Mutating a minibinder against an HPP family protein

The target is an HPP family protein from Alteromonadaceae, possibly a single domain of it.

Target sequence: MYTATDLMTTELNALSLKASIFDAIQLSKDNNIRNIPVVDDQGHLLGVISQKSLFNKTMHMLALYGTEYSVKLEQETSVKEVLETDYLTAQESTSLDDIIPLFKGNNHGCLPVIDADNKLKGFITSGNFVDFCERLLLNNQLITSPAV

Starting binder sequence: MPRSREELIDELAEAVVRFLWSPDFVEEVAKRLRSEEEIERFAERLEELAAGDPELAGKVEDYKRRVIEAFRAAQ

Co-folded model of the target and the binder:
């Protein structure tokens, strides 16, 4: 009945491996997102960067460089150093019943949606569930409302 | 080569500022602190980093309170 395509965001804020951790921090801040997919030039999912990984990497760099830590160091550091590859994924046809346990078991905030060729097609977050619930409530209100 | 606790606390406060005081890291901050004394030291560093911006003064208090709550919950 409902699948990943009914839940997922398709307007993706993805980065490439050419991106720096500065780019990732900026993208996260500018778009208020906690998890960033990383793709190759052909759209294949390479991994995900979490805000927690970025925070922990910043702590590590501060420890190594102390007061000499700077935006330039962030600009010179590749996202490869914070790329996470041990994420569960869904396919576009994955049912909502299967998405829920995948989402609960996977890094608390995101579930990438890929096709059979590992191309990134969408992304599911807690916000997508909220939006979906809102749509169900509105649709149910329209169906059950006697005074339109 | 081991870092001092004071250096770790200062680095933690600087990271909070870099991530724009996001509440999403309160638990990560709390995990790295060993006592309420260290939380006070962390908050003092945040106050130093916020100096000259009255809008940030309220953020220091709110962040400190959240870290204390998370720290105590984990004990």
């Amino acid at each position: 009945m409902y699948t990943a395509t009914d839940l997922m965001t398709t307007e993706l804020n993805a980065l490439s491996l050419k991106a720096s951790i500065f780019d990732a921090i900026q993208l996260s801040k500018d778009n208020n997102i906690r998890n960033i997919p990383v793709v190759d030039d052909q759209g294949h999912l390479l991994g995900v960067i979490s805000q927690k990984s970025l925070f922990n990497k910043t702590m590590h760099m501060l420890a190594l460089y102390g007061t000499e830590y700077s935006v330039k160091l962030e600009q010179e550091t590749s996202v490869k150093e914070v790329l996470e590859t041990d994420y569960l994924t869904a396919q576009e046809s994955t049912s909502l019943d299967d998405i829920i346990p995948l989402f609960k078991g996977n890094n608390h905030g995101c579930l990438p949606v890929i096709d059979a060729d590992n191309k990134l097609k969408g992304f599911i977050t807690s916000g997508n569930f909220v939006d979906f619930c809102e749509r169900l409530l509105l649709n149910n209100q329209l169906i059950t409302s006697p005074a339109v | 080569m081991p870092r001092s606790r004071e250096e770790l606390i200062d680095e933690l406060a600087e990271a909070v500022v870099r991530f724009l005081w996001s509440p999403d890291f309160v638990e990560e901050v709390a995990k790295r602190l060993r006592s309420e004394e260290e939380i006070e030291r962390f908050a003092e560093r945040l106050e130093e980093l916020a100096a000259g911006d009255p809008e940030l003064a309220g953020k220091v208090e709110d962040y400190k309170r959240r870290v204390i709550e998370a720290f105590r919950a984990a004990q």

All structures and binding outcomes here are computer predictions, not measurements.

The first mutant is Asp24His. In the starting design, Asp24 of the binder's second helix lies against Arg34, a loop residue of the target, and forms a salt bridge with it. The mutant is predicted to bind worse and is set aside. It cannot be placed reliably on the target, so the histidine's contacts are unknown. Histidine is mostly uncharged at neutral pH, and the likely cost is the loss of a negative partner for the arginine.

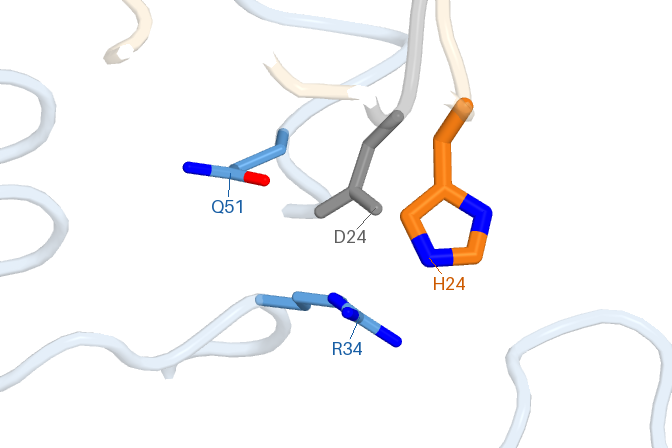
Asp24His is shown near target Arg34 and Gln51, with the old side chain in gray, the new one in orange and the target's residues in blue. Only one of the repeated predictions is pictured each time, with dashes for its possible hydrogen bonds; the text counts only contacts that most of the models share.

Arg32Tyr alters a residue farther along the second helix, where the arginine makes a hydrogen bond to target Asn56. Predicted binding is worse, and the position of the binder becomes uncertain. Tyrosine can also donate a hydrogen bond, but its hydroxyl sits on a rigid ring and may be unable to reach the spot that a flexible arginine finds.

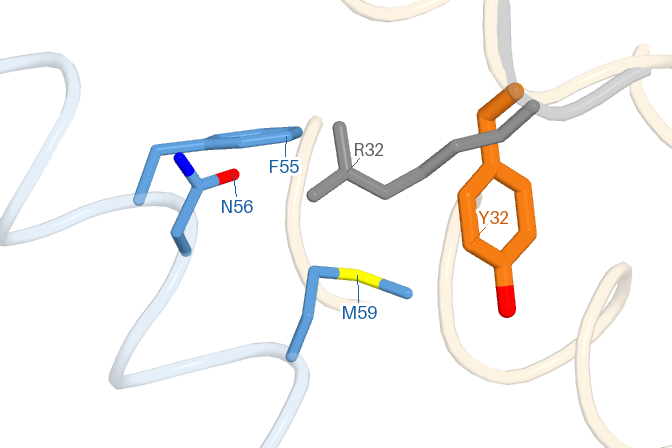
Arg32Tyr is overlaid on the earlier design's pose, beside target Phe55, Asn56 and Met59.

Arg18Gln/Phe19Tyr changes neighbors in the first helix. Arg18 forms a salt bridge with target Glu74, while Phe19 nestles among target Ile25, Leu54, Phe55 and Thr58. Together the mutations give a design predicted to bind worse, with no dependable arrangement on the target. Glutamine gives up the positive charge, and tyrosine brings a hydroxyl into largely nonpolar surroundings. Either could be costly, and this mutant cannot separate them.

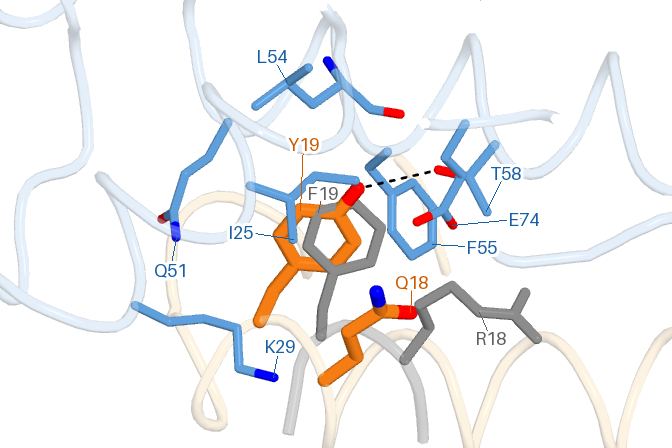
Arg18Gln/Phe19Tyr is shown with target Ile25, Lys29, Gln51, Leu54, Phe55, Thr58 and Glu74.

Arg32Ser puts a small polar residue in place of the arginine that bonds to target Asn56. This mutant, too, is predicted to bind worse than the starting design, and its contacts cannot be read with confidence. Serine is probably too short to span the gap. Taken with the tyrosine result, this suggests that a hydrogen-bonding group is not enough and that arginine's reach, flexibility or charge matters.

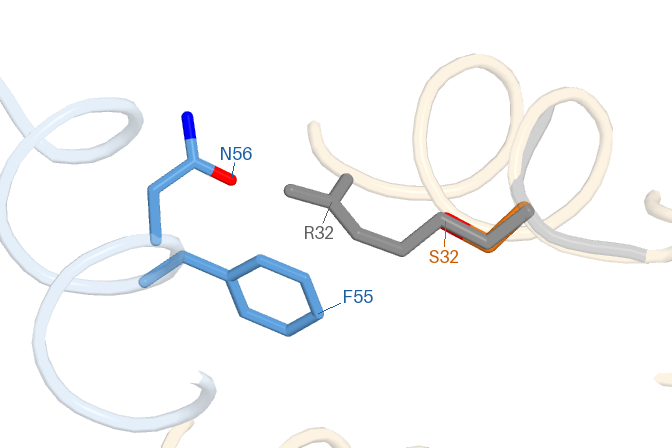
Arg32Ser is overlaid on the earlier design's pose, beside target Phe55 and Asn56.

Arg18Met changes the binder's salt-bridge partner for target Glu74 while leaving Phe19 alone. The prediction is for worse binding, without a well-defined complex. Methionine is long and flexible, much like the stem of arginine, but has no charge. The result points to the charged tip as the useful part of the side chain.

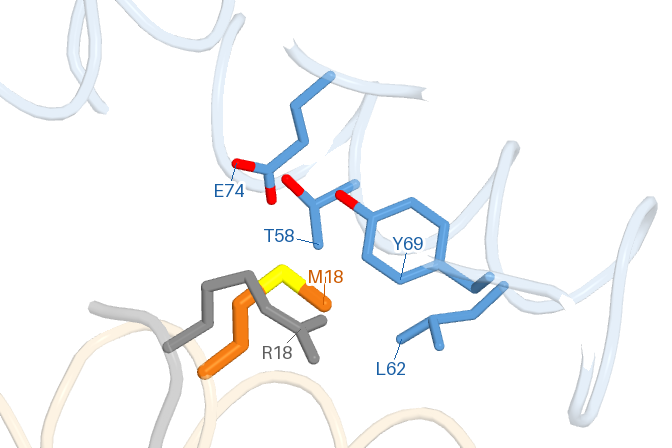
Arg18Met is shown with target Thr58, Leu62, Tyr69 and Glu74.

Arg18Leu replaces the same arginine, opposite target Glu74, with a shorter, branched side chain. It is also predicted to bind worse, and again no placement can be trusted. Glutamine, methionine and leucine differ in shape and polarity, but none can form the salt bridge. Its loss is the simplest explanation that fits them all, although the glutamine was not tried alone.

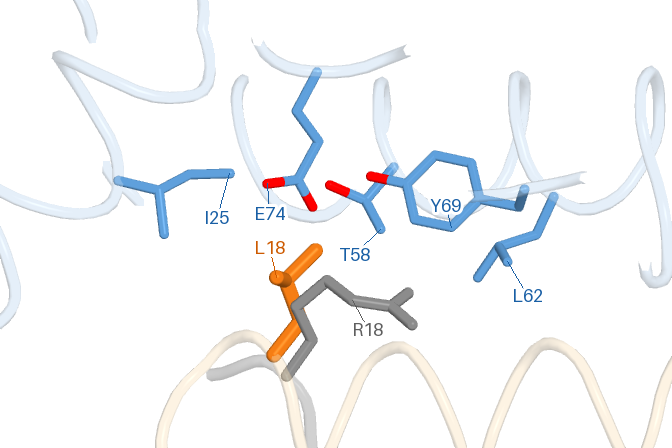
Arg18Leu is shown with target Ile25, Thr58, Leu62, Tyr69 and Glu74.

Val29Trp enlarges a residue of the binder's second helix that only grazes target Phe55. The larger residue gives worse predicted binding and leaves the docking uncertain, so there are no contacts to explain the result. One possibility is that the light touch of valine does not mean there is room to spare, and tryptophan crowds either the target or the binder's own helices.

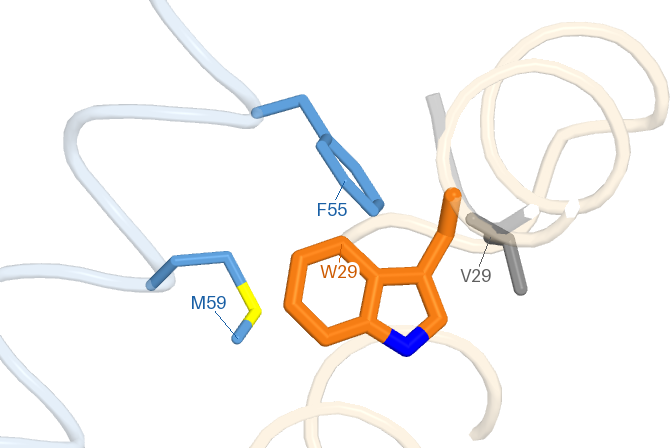
Val29Trp is overlaid on the earlier design's pose, beside target Phe55 and Met59.

Phe25Asp changes a ring on the second helix that rests against target Gln51, Lys52 and Phe55. The mutant is predicted to bind worse, and it finds no clear seat on the target. An aspartate might seem a good match for Lys52, but it removes the nonpolar surface facing Phe55, and a charge is costly to shield from water. Hydrophobic contact appears to count for more here than a possible ion pair.

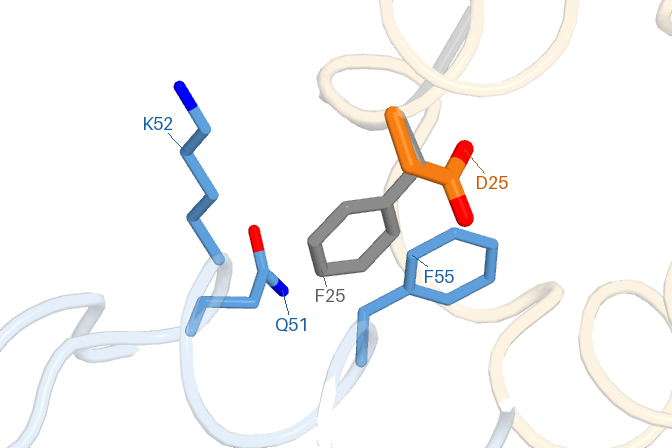
Phe25Asp is shown with target Gln51, Lys52 and Phe55.

Phe19Ala removes the binder ring that sits among target Ile25, Leu54, Phe55 and Thr58. Binding is predicted to be worse, and the complex is poorly defined. A methyl group would leave most of this hydrophobic site unfilled, which suggests that the ring serves as an anchor. The starting sequence remains the best design so far.

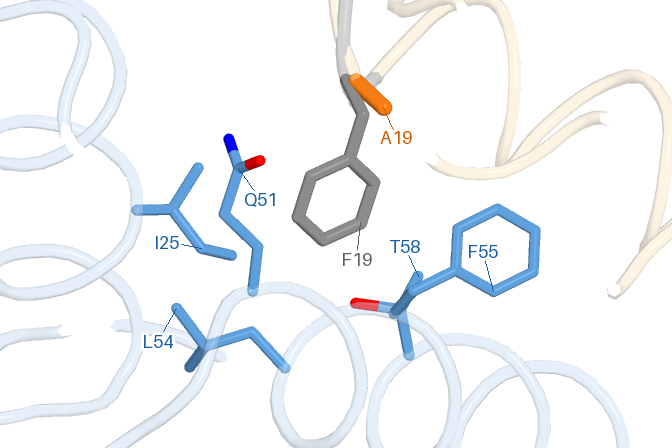
Phe19Ala is overlaid on the earlier design's pose, among target Ile25, Gln51, Leu54, Phe55 and Thr58.

Glu14Met alters a residue of the first helix that has no consistent contact with the target. This mutant is predicted to bind far better and becomes the best design so far. Met14 lies against target Leu62, while elsewhere binder Phe25 loses its contact with Lys52. A flexible nonpolar side chain probably suits the leucine better than a carboxylate does, extending the hydrophobic interface. Removing the negative charge may also contribute.

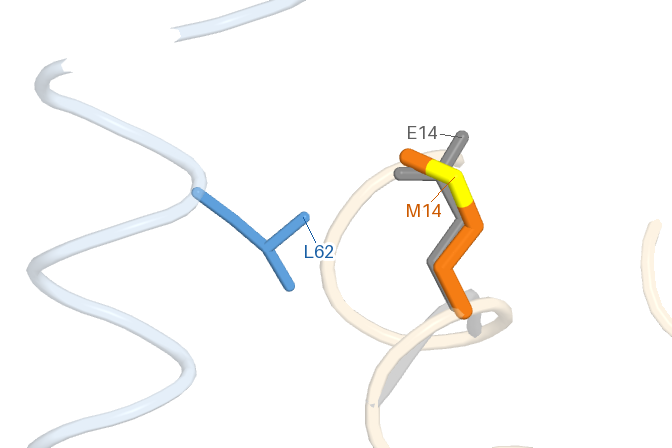
Glu14Met is shown beside target Leu62.

Glu11Asn/Leu20Ala is made on the Met14 design. There, Glu11 of the first helix touches target Leu62 and Ala63, and Leu20, in the loop between the first two helices, leans on target Lys29. The pair is predicted to bind better, and both mutations are carried forward. Asn11 contacts Met59 and Leu62, and Ala20 only brushes Lys29. Near the binder's N terminus, Pro2 takes over from Arg3 against target Ala63. A neutral residue may be easier to accommodate than glutamate beside this nonpolar patch, but neither mutation can be credited on its own.

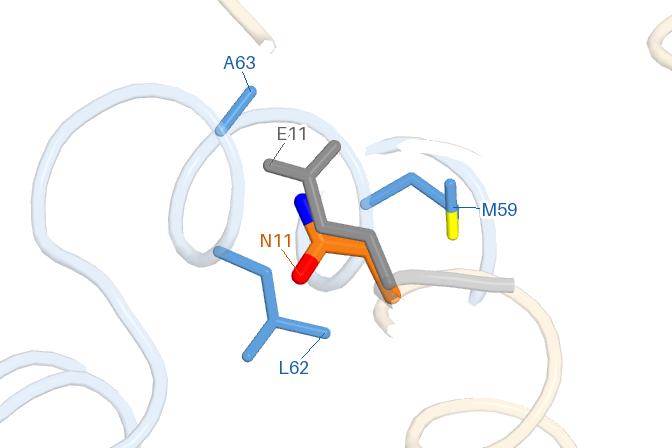
Glu11Asn is shown with target Met59, Leu62 and Ala63.

Phe19Met/Glu28Phe changes both helices of the new design. Phe19 occupies the site formed by target Ile25, Leu54, Phe55 and Thr58, and Glu28 of the second helix lies against target Phe55. The mutant is predicted to bind far worse than the best design so far, and its placement is unreliable. Methionine is hydrophobic but may not fill the site as a flat ring does, in keeping with the alanine result. The added ring at position 28 could share the blame.

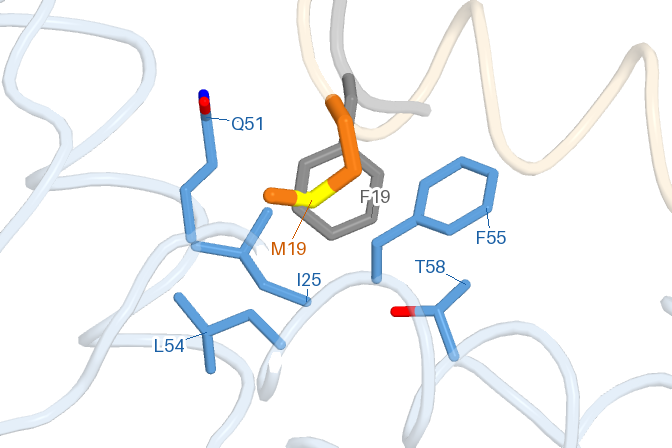
Phe19Met is shown among target Ile25, Gln51, Leu54, Phe55 and Thr58.

Leu12Lys/Ser22Met replaces a leucine of the first helix that presses on target Met59, along with a loop serine in slight contact with target Gln51. Predicted binding is far worse, with no credible position for the binder, and both mutations are dropped. Lysine would bring a charge into a hydrophobic contact, and methionine might crowd the loop or disturb the start of the second helix. Their separate effects are unknown.

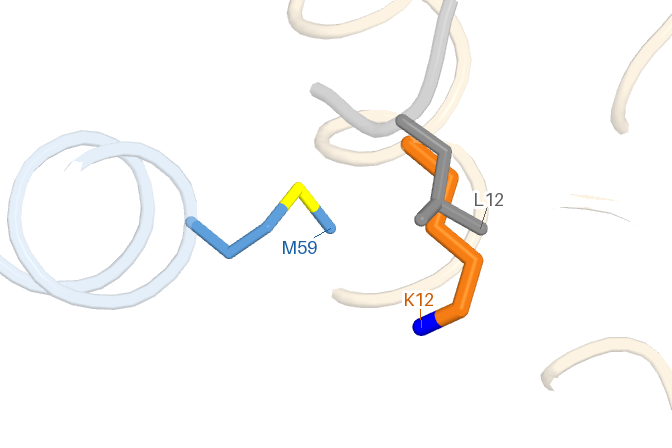
Leu12Lys is shown beside target Met59.

Phe25Leu returns to a ring that, in the best design so far, touches target Gln51 and Phe55. The mutant is predicted to bind better and is carried forward. Leu25 keeps both contacts and also reaches Lys52, and binder Ser22 gains a hydrogen bond to Gln51. Two other binder residues lose contacts: Pro2 with Ala63 and Ala15 with Met59. Unlike aspartate, leucine keeps the position nonpolar, and its smaller size may let the neighboring loop settle closer. The site seems to need a hydrophobic group, though not an aromatic one.

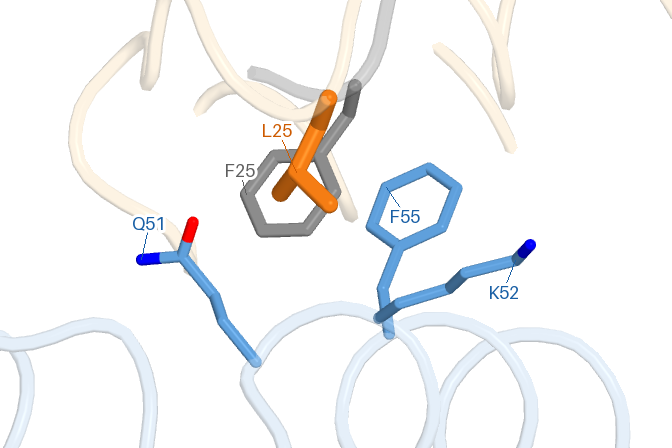
Phe25Leu is shown with target Gln51, Lys52 and Phe55.

Ala20Gly removes the methyl group of a loop residue that, in the Leu25 design, rests on target Lys29. It is predicted to bind about as well, so alanine is retained. Gly20 makes only glancing contact with the lysine. Elsewhere, binder Met14 reaches target Thr67, and binder Arg18 no longer lies close to the like charge of Lys29. Small gains and losses may cancel. Since leucine has already been given up here, side-chain bulk at position 20 seems to matter little.

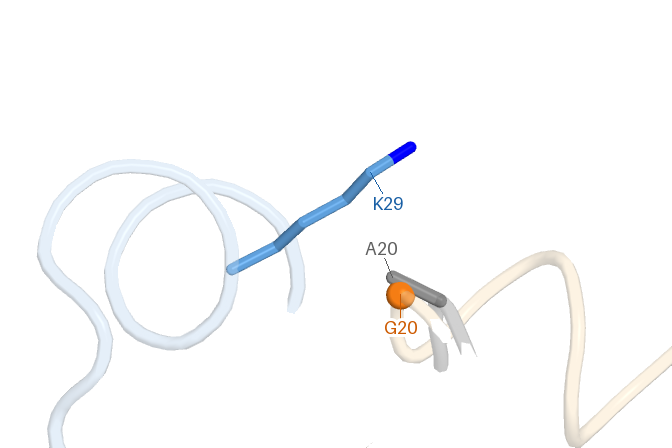
Ala20Gly is shown beside target Lys29.

Leu8Ala/Glu28Phe changes a leucine of the first helix that just reaches target Met59, and the glutamate that now lies against target Lys52 and Phe55. This combination is predicted to bind worse and is not kept. Ala8 still touches Met59 lightly, Phe28 contacts Lys52, Phe55 and Asn56, and binder Met14 reaches Thr67. The added contacts do not explain the decline. Glutamate may suit the nearby lysine better than a ring does, or losing Leu8 may loosen the binder's core. Both mutants containing Phe28 fare poorly, but neither isolates it.

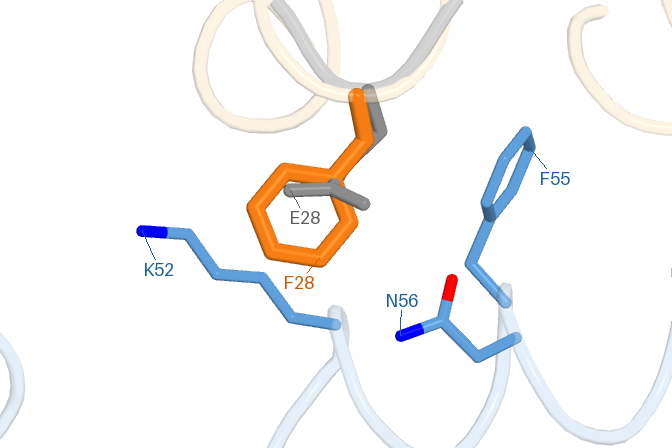
Glu28Phe is shown with target Lys52, Phe55 and Asn56.

The best design overall is Glu11Asn/Glu14Met/Leu20Ala/Phe25Leu. It is predicted to bind far better than the starting design, and its interface is modelled with confidence.

Final binder sequence: MPRSREELIDNLAMAVVRFAWSPDLVEEVAKRLRSEEEIERFAERLEELAAGDPELAGKVEDYKRRVIEAFRAAQ

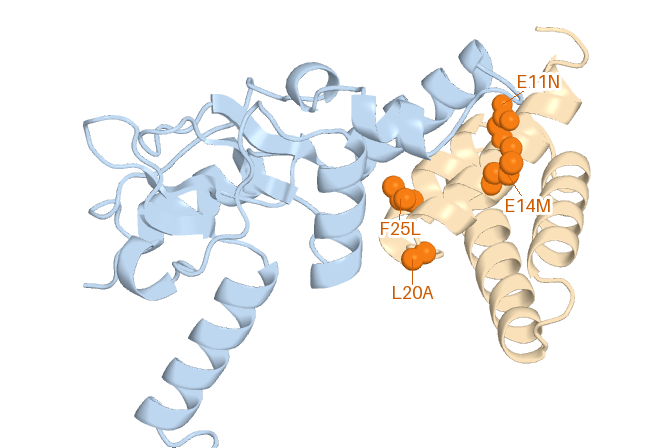
The final complex is shown with the target in pale blue, the binder in pale orange and the side chains that differ from the start as orange spheres.

The predictions favor a binder that covers the target's hydrophobic surface around Phe55 with nonpolar side chains of suitable size. Phenylalanine is preferred at binder position 19, among target Ile25, Gln51, Leu54, Phe55 and Thr58. Leucine suits position 25, and Leu12 and Ala15 also lie against Phe55. Toward target Leu62, the favored design has methionine at position 14 and asparagine at position 11 in place of glutamates. Met14 brings a large predicted gain, although its contact with Leu62 is not a firm feature of the final model.

Around this center, the predictions favor keeping the polar pairings of binder Arg18 with target Glu74, Asp24 with Arg34, Arg32 with Asn56, and Ser22 with Gln51. Position 20 can be small. They argue against neutralizing position 18 or 24, replacing Arg32 with a short or rigid residue, shrinking Phe19, and putting aspartate at position 25 or tryptophan at position 29. Lysine at position 12 and phenylalanine at position 28 also look unfavorable, though each appears only alongside another mutation.